A phenylalanine in a loop of the target, a bacterial DUF4160 domain-containing protein, meets two of the starting nanobody's binding loops at once. Around it lie a strand bearing a tryptophan and further loops with polar and charged groups. Nothing here rests on binding measurements: every structure and outcome is a prediction.

Target sequence: MTVHQPVHPEWSLEAENELFEMANLYPRDTGLPMTVWVSPRGNARHDVRVKVCRPHGDRMIVEDTAVVGVRPEPRVIEGPLATADFHRVAAWIRLNEAALVGYWDGDLSTGQFVRALQTV

Starting nanobody: QVQLVESGGGLVQAGGSLRLSCAASGSTDDILQRGWYRQAPGKQRELVAAINWKDRTKYADSVKGRFTISRDNAKNTVYLQMNSLKPGDTAVYYCNLVKNEDFEMVDYWGQGTQVTVSS

Predicted structure:
Amino acid sequence: MTVHQPVHPEWSLEAENELFEMANLYPRDTGLPMTVWVSPRGNARHDVRVKVCRPHGDRMIVEDTAVVGVRPEPRVIEGPLATADFHRVAAWIRLNEAALVGYWDGDLSTGQFVRALQTV
Amino acid sequence: QVQLVESGGGLVQAGGSLRLSCAASGSTDDILQRGWYRQAPGKQRELVAAINWKDRTKYADSVKGRFTISRDNAKNTVYLQMNSLKPGDTAVYYCNLVKNEDFEMVDYWGQGTQVTVSS
């Protein structure tokens, strides 16, 4: 149920993609062992965070996830998350903090964000 | 969880103007985008205008320069100002709201308001 439309195929106009999207990132995109979700801020009152699928692989299991904050330092907001997985996710977050914040703040389009990512 | 109430449609003479409104109520956190779509009989629903949370806008080519989307955050309301109306603008206009619900984009739709442009 959580694998939906980070990009709407019938709306894949360049200008619509610039307006809003969400990013689903697979292990091949990040170097992490699990799928990662990233969204823009919208009118949210909280700061940037990343959602991860606790099971490894290209899986998207909505009931088995954790949420990790980005700044001032990575930390588990909604868990649990295995210690080894947290360290991997935290390293990826630190490596990509500027890109994650830029996407959250709307300064990067989804395409720009994905191109700016560095793998761990 | 979000209700959308449209108003401002009706019958108007070609060259005239209308202003559509769409008030949102309920859970209004995590809104990513508001928009207007239209559907004429026998045609697919098409985007008319959209405005995102940073006030960036997009318009269908057929309405650029004539239509303006705007937002009043205090009233949770989005507007579509339609000027220089043509018979080809006749359609049911639907407002749209996109939310981020737990990292899932969820669309909400209004019931639609008829706009009819006569010569």

Residues are numbered sequentially along each chain, without an antibody numbering scheme. Every substitution is in the nanobody, and each design is compared with its parent, the best design up to that point.

## Design 1: N100D

N100D is predicted to be harmful. In CDR3, N100 rests against the target's M22 and hydrogen-bonds to its S39. Aspartate keeps the shape but adds a charge, and no reliable pose emerges to show why this matters.

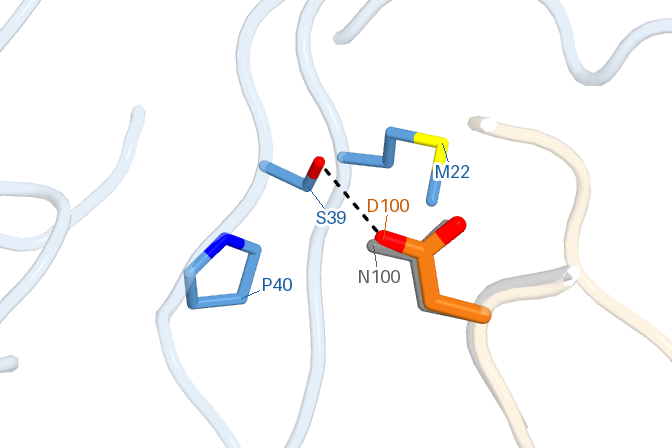
N100D beside target M22, S39 and P40, with the old side chain gray, the new one orange and target residues blue. Dashes in these pictures mark polar contacts in a single prediction; the text counts only contacts that most of the models share.

## Design 2: N100S

N100S underperforms the parent in silico, and its placement is uncertain. Serine can still form hydrogen bonds, but may be too short to reach both S39 and M22 on the target.

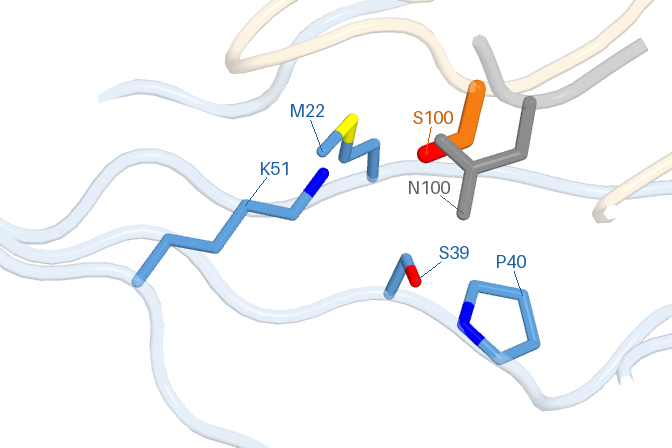
N100S with target M22, S39, P40 and K51.

## Design 3: W53M+K54H

The CDR2 pair W53M+K54H is predicted to be harmful. W53 covers the target's P40, R41, G42, D105 and G106, while K54 forms a salt bridge with target D107. Losing either the broad ring or the dependable positive charge could explain why the design finds no convincing pose.

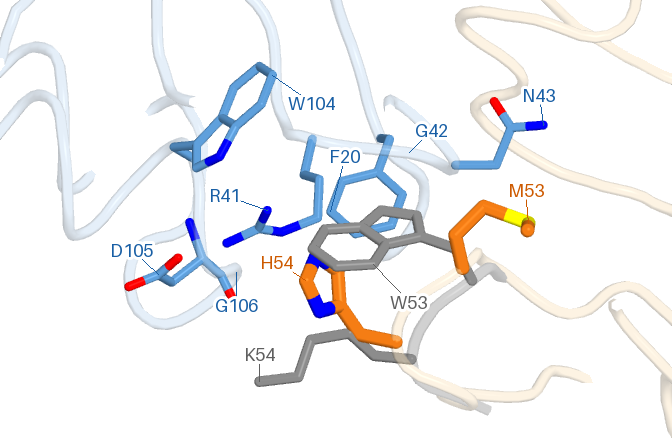
W53M+K54H near target R41, G42, D105 and G106.

## Design 4: F103I

With F103I, the nanobody underperforms in silico. The CDR3 phenylalanine lies against target W37, V38, S39, R49 and K51. Isoleucine is also hydrophobic, but its shorter, branched shape may fill this surface poorly; its own contacts remain unresolved.

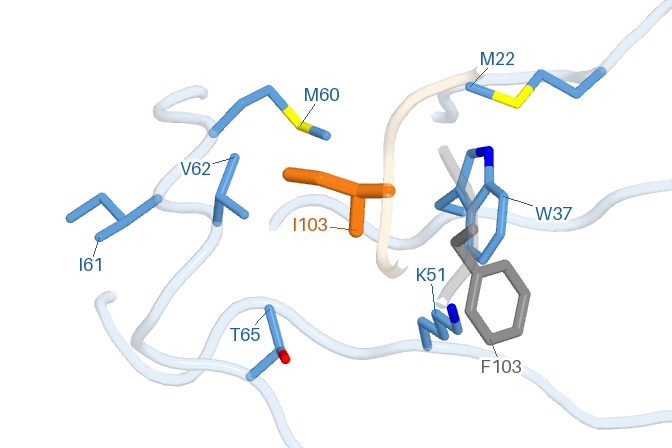
F103I with target W37, K51, M60 and V62.

## Design 5: F103M+M105H

F103M+M105H is predicted to do harm. Besides removing the ring at 103, it puts a more polar residue where the nanobody's M105 touches target P6, F20, E21 and M22. The complex is too uncertain to apportion blame.

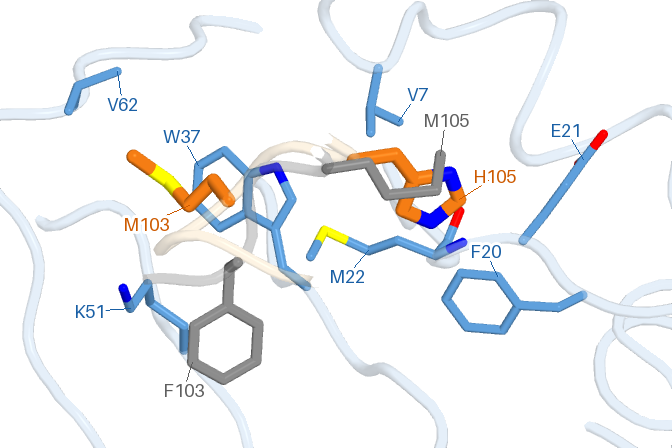
F103M+M105H among target F20, M22, W37 and K51.

## Design 6: W53S+K58Y

In silico, W53S+K58Y underperforms and yields no trustworthy pose. In CDR2, K58 only grazes target A15 and L19, whereas W53 has extensive contacts. Shrinking the tryptophan is the likelier cause, though it is not tested alone.

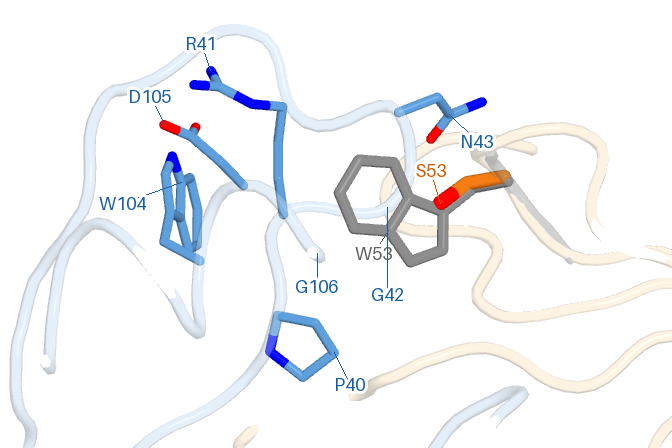
W53S laid onto the earlier design's pose, near target P40, G42, D105 and G106.

## Design 7: T28S+F103V

A harmful effect is predicted for T28S+F103V, with no dependable binding geometry. T28, in CDR1, bonds to target N43 through its backbone, which serine retains. Suspicion therefore falls on valine, which offers target W37 much less surface than phenylalanine.

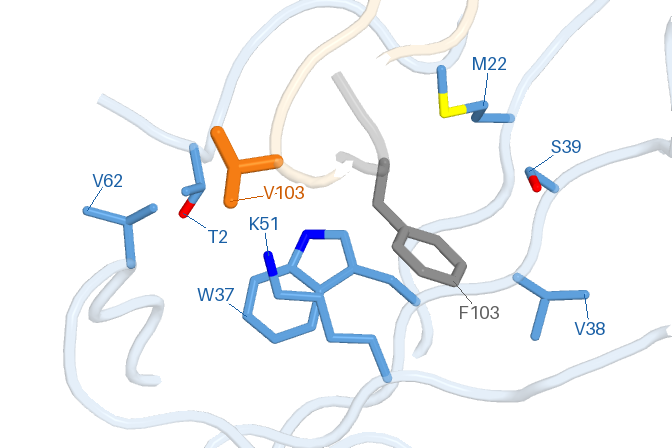
F103V laid onto the earlier design's pose, near target W37, V38, S39 and K51.

## Design 8: N52Y

N52Y underperforms in silico. This CDR2 asparagine touches the target's L19 and hydrogen-bonds to its backbone. The much larger tyrosine probably cannot make that close approach, although the model is too uncertain to confirm it.

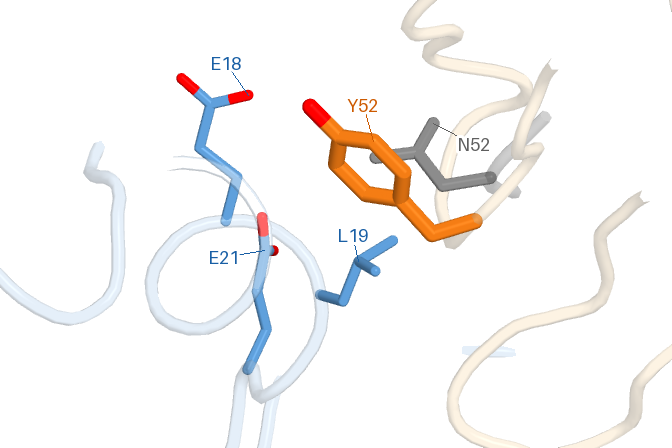
N52Y beside target E18, L19 and E21.

## Design 9: L32Q+F103M

L32Q+F103M is predicted to be harmless, about level with the parent. In CDR1, glutamine replaces the light contacts of L32 with a hydrogen bond to the backbone of target P40. M103 keeps target W37 and K51 but trades V38, S39 and R49 for M60, V62 and T65. The nanobody's N100 loses target M22, and its D102 loses a backbone hydrogen bond to target K51. Gains and losses may cancel, and the parent is retained.

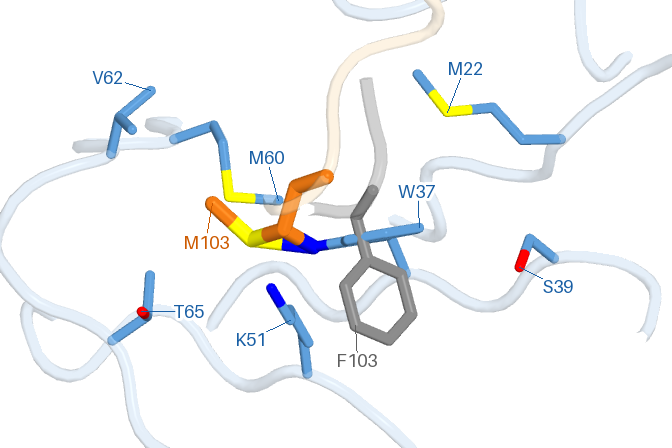
F103M with target W37, K51, M60, V62 and T65.

## Design 10: E104P+M105Q

The CDR3 pair E104P+M105Q underperforms in silico and cannot be placed reliably. E104 only brushes target H4 and M22. Proline may restrict the loop unfavorably, or glutamine may be too polar for target F20 and M22.

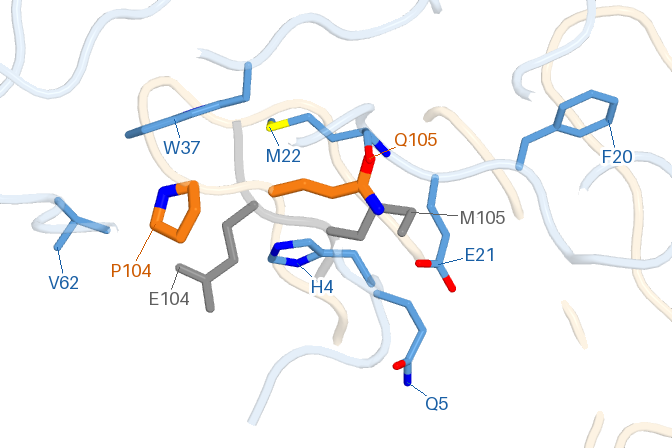
E104P+M105Q near target H4, F20, M22 and W37.

## Design 11: I31P

I31P is predicted to be harmful. The backbone of I31, in CDR1, makes two hydrogen bonds with target N43. Proline has no amide hydrogen to donate and constrains the chain, which plausibly explains the lack of a settled pose.

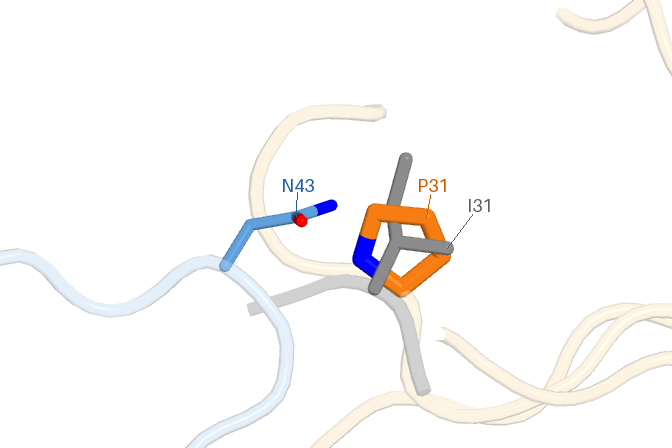
I31P beside target N43.

## Design 12: D30G

D30G outperforms the parent in silico. Glycine preserves this CDR1 position's backbone hydrogen bond to target N43, and the neighboring D29 gains one to the backbone of target R45. The added flexibility may let CDR1 fit more closely. D30G is carried forward.

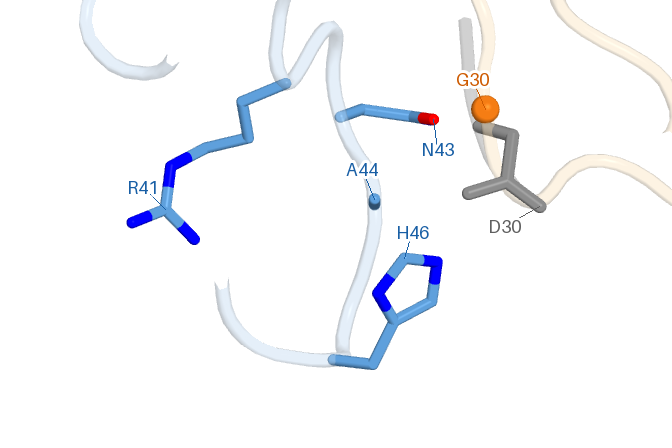
D30G with target R41, N43, A44 and H46.

## Design 13: I31A+L32W

I31A+L32W is predicted to be very harmful. In the new parent, I31 packs against target N43 as well as bonding to it, and L32 touches target F20. Alanine offers less surface and tryptophan may crowd the site, but no credible pose distinguishes these possibilities.

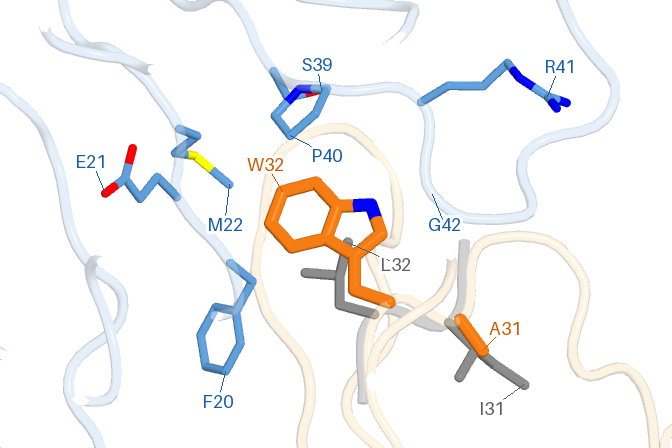
I31A+L32W near target F20, M22, P40 and G42.

## Design 14: D29S

D29S underperforms by a wide margin in silico, leaving the pose in doubt. D29 lies against target A44 and R45 and bonds to the R45 backbone. Serine is shorter and uncharged, so it probably complements this arginine-bearing loop less well.

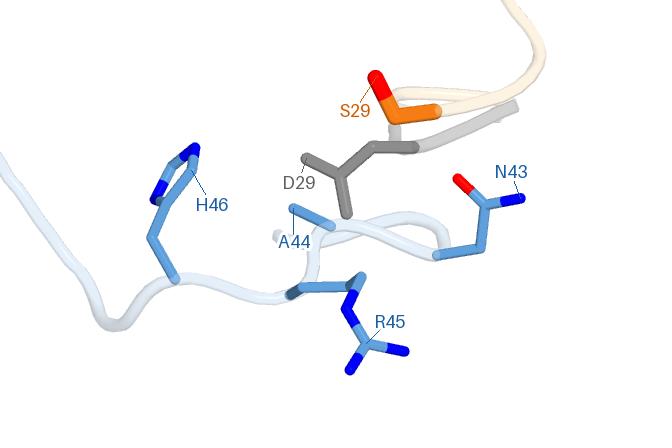
D29S with target N43, A44, R45 and H46.

## Design 15: W53E+E104L

Substantial harm is predicted for W53E+E104L, which has no reliable pose. Glutamate replaces a packing ring with a negative charge near target D105, while leucine replaces a residue that only skims target M22. This design alone cannot separate their effects.

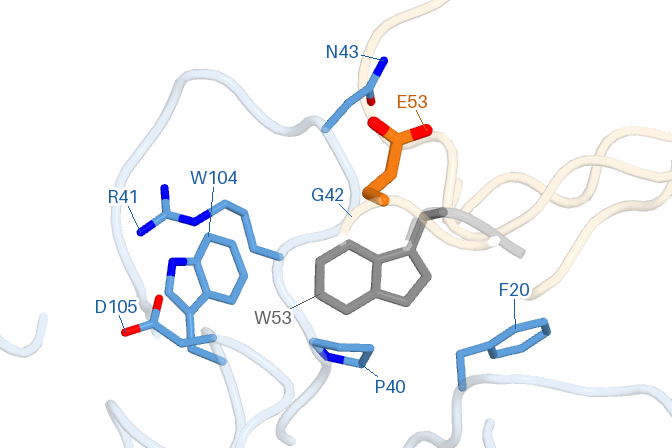
W53E near target F20, P40, G42 and D105.

## Design 16: E104L

Alone, E104L far outperforms the parent in silico. Where glutamate made almost no contact, leucine packs against target V3, Q5 and W37, although the nanobody's M105 loses target E21. A nonpolar side chain appears to suit this partly hydrophobic surface, and the result implicates W53E in the previous design. E104L joins D30G in the parent.

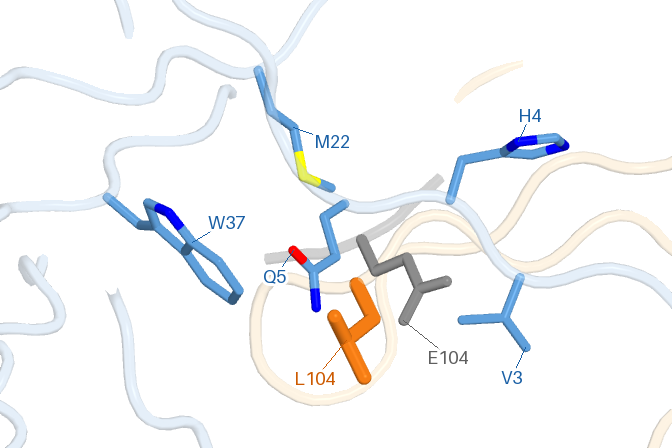
E104L with target V3, Q5, M22 and W37.

## Design 17: W53Y

W53Y is predicted to be strongly harmful. Tyrosine keeps target P40 and G42 but loses R41, D105 and G106. Aromatic character alone seems insufficient: tryptophan's larger ring system may be needed to span the two target loops.

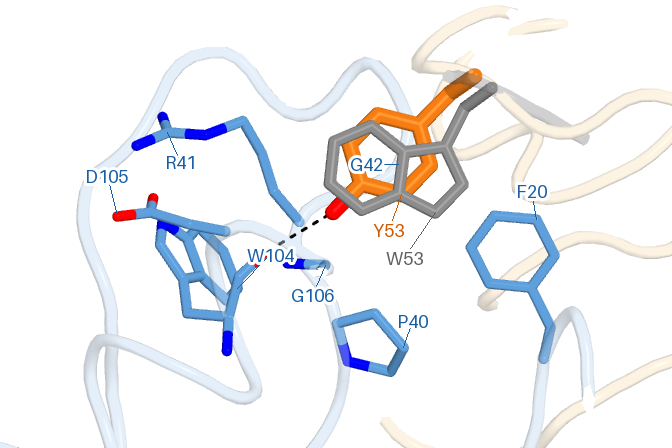
W53Y among target P40, R41, G42, D105 and G106.

## Design 18: K54I

In silico, K54I underperforms markedly. Isoleucine still touches target G106, but forfeits the salt bridge to target D107 and the hydrogen bond to the backbone of target D105. A new contact between the nanobody's own D107 and target T2 evidently does not compensate.

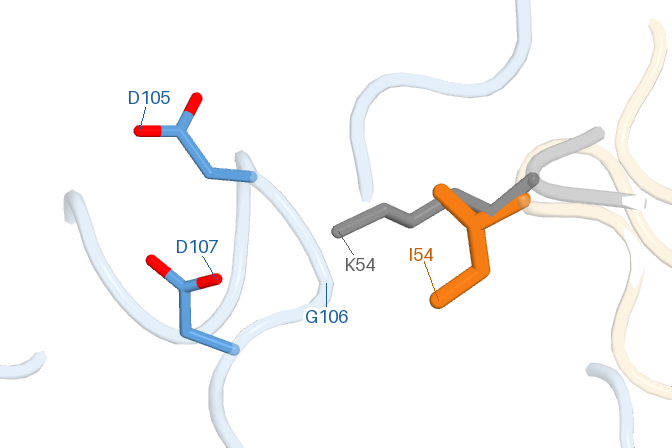
K54I beside target D105, G106 and D107.

## Design 19: N100D+M105P

N100D+M105P is predicted to be helpful, and both substitutions are kept. D100 preserves asparagine's contacts with target M22 and S39. P105 stays on target F20 and M22 but gives up the packing and backbone hydrogen bond that methionine made with target H4 in the parent. The nanobody's F103 gains target V67, while its L104 loses target V3.

These contacts do not readily explain the gain, though proline might steady CDR3. Neither substitution can be credited separately. Since N100D alone was unfavorable in the starting nanobody, its effect may depend on the residues around it.

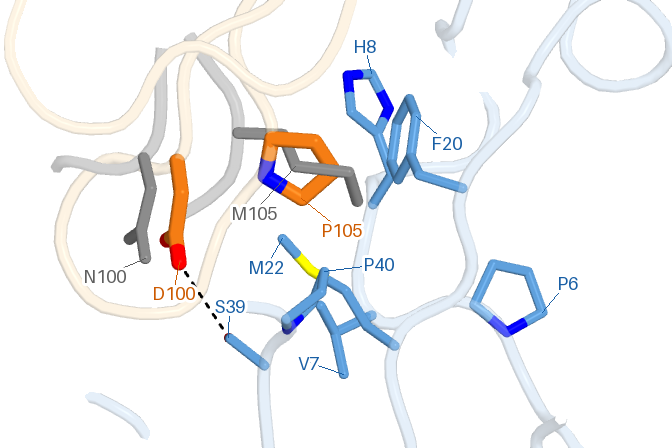
N100D+M105P with target F20, M22, S39 and P40.

## The resulting nanobody

The best design carries D30G+N100D+E104L+M105P. It far outperforms the starting nanobody in silico, and its interface is modelled with confidence.

Final sequence: QVQLVESGGGLVQAGGSLRLSCAASGSTDGILQRGWYRQAPGKQRELVAAINWKDRTKYADSVKGRFTISRDNAKNTVYLQMNSLKPGDTAVYYCNLVKDEDFLPVDYWGQGTQVTVSS

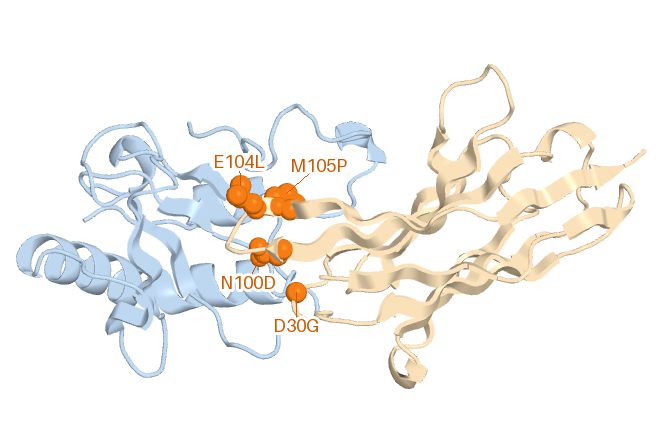
The final complex, with the target pale blue, the nanobody pale orange and side chains that differ from the start as orange spheres.

## What the target asks of a binder

In CDR1, the predictions favor a backbone that can hydrogen-bond to target N43 from positions 28, 30 and 31, with glycine at 30 and aspartate at 29 facing target R45. In CDR2, they favor a compact asparagine at 52 for the backbone of target L19, tryptophan at 53 over target P40 and G42, and lysine at 54 for target D107.

In CDR3, they favor phenylalanine at 103 and leucine at 104 against target W37; methionine at 103 is tolerated alongside L32Q. Aspartate at 100, bonding to target S39, and proline at 105, on target F20 and M22, are supported only as a pair in the improved nanobody. The binder's D102 forms a salt bridge with target K51, though it also lies near the like charge of target E78.

The predictions argue against proline at 31, bulk at 52, serine at 29 or 100, smaller residues at 53, short branched side chains at 103 and loss of the positive charge at 54.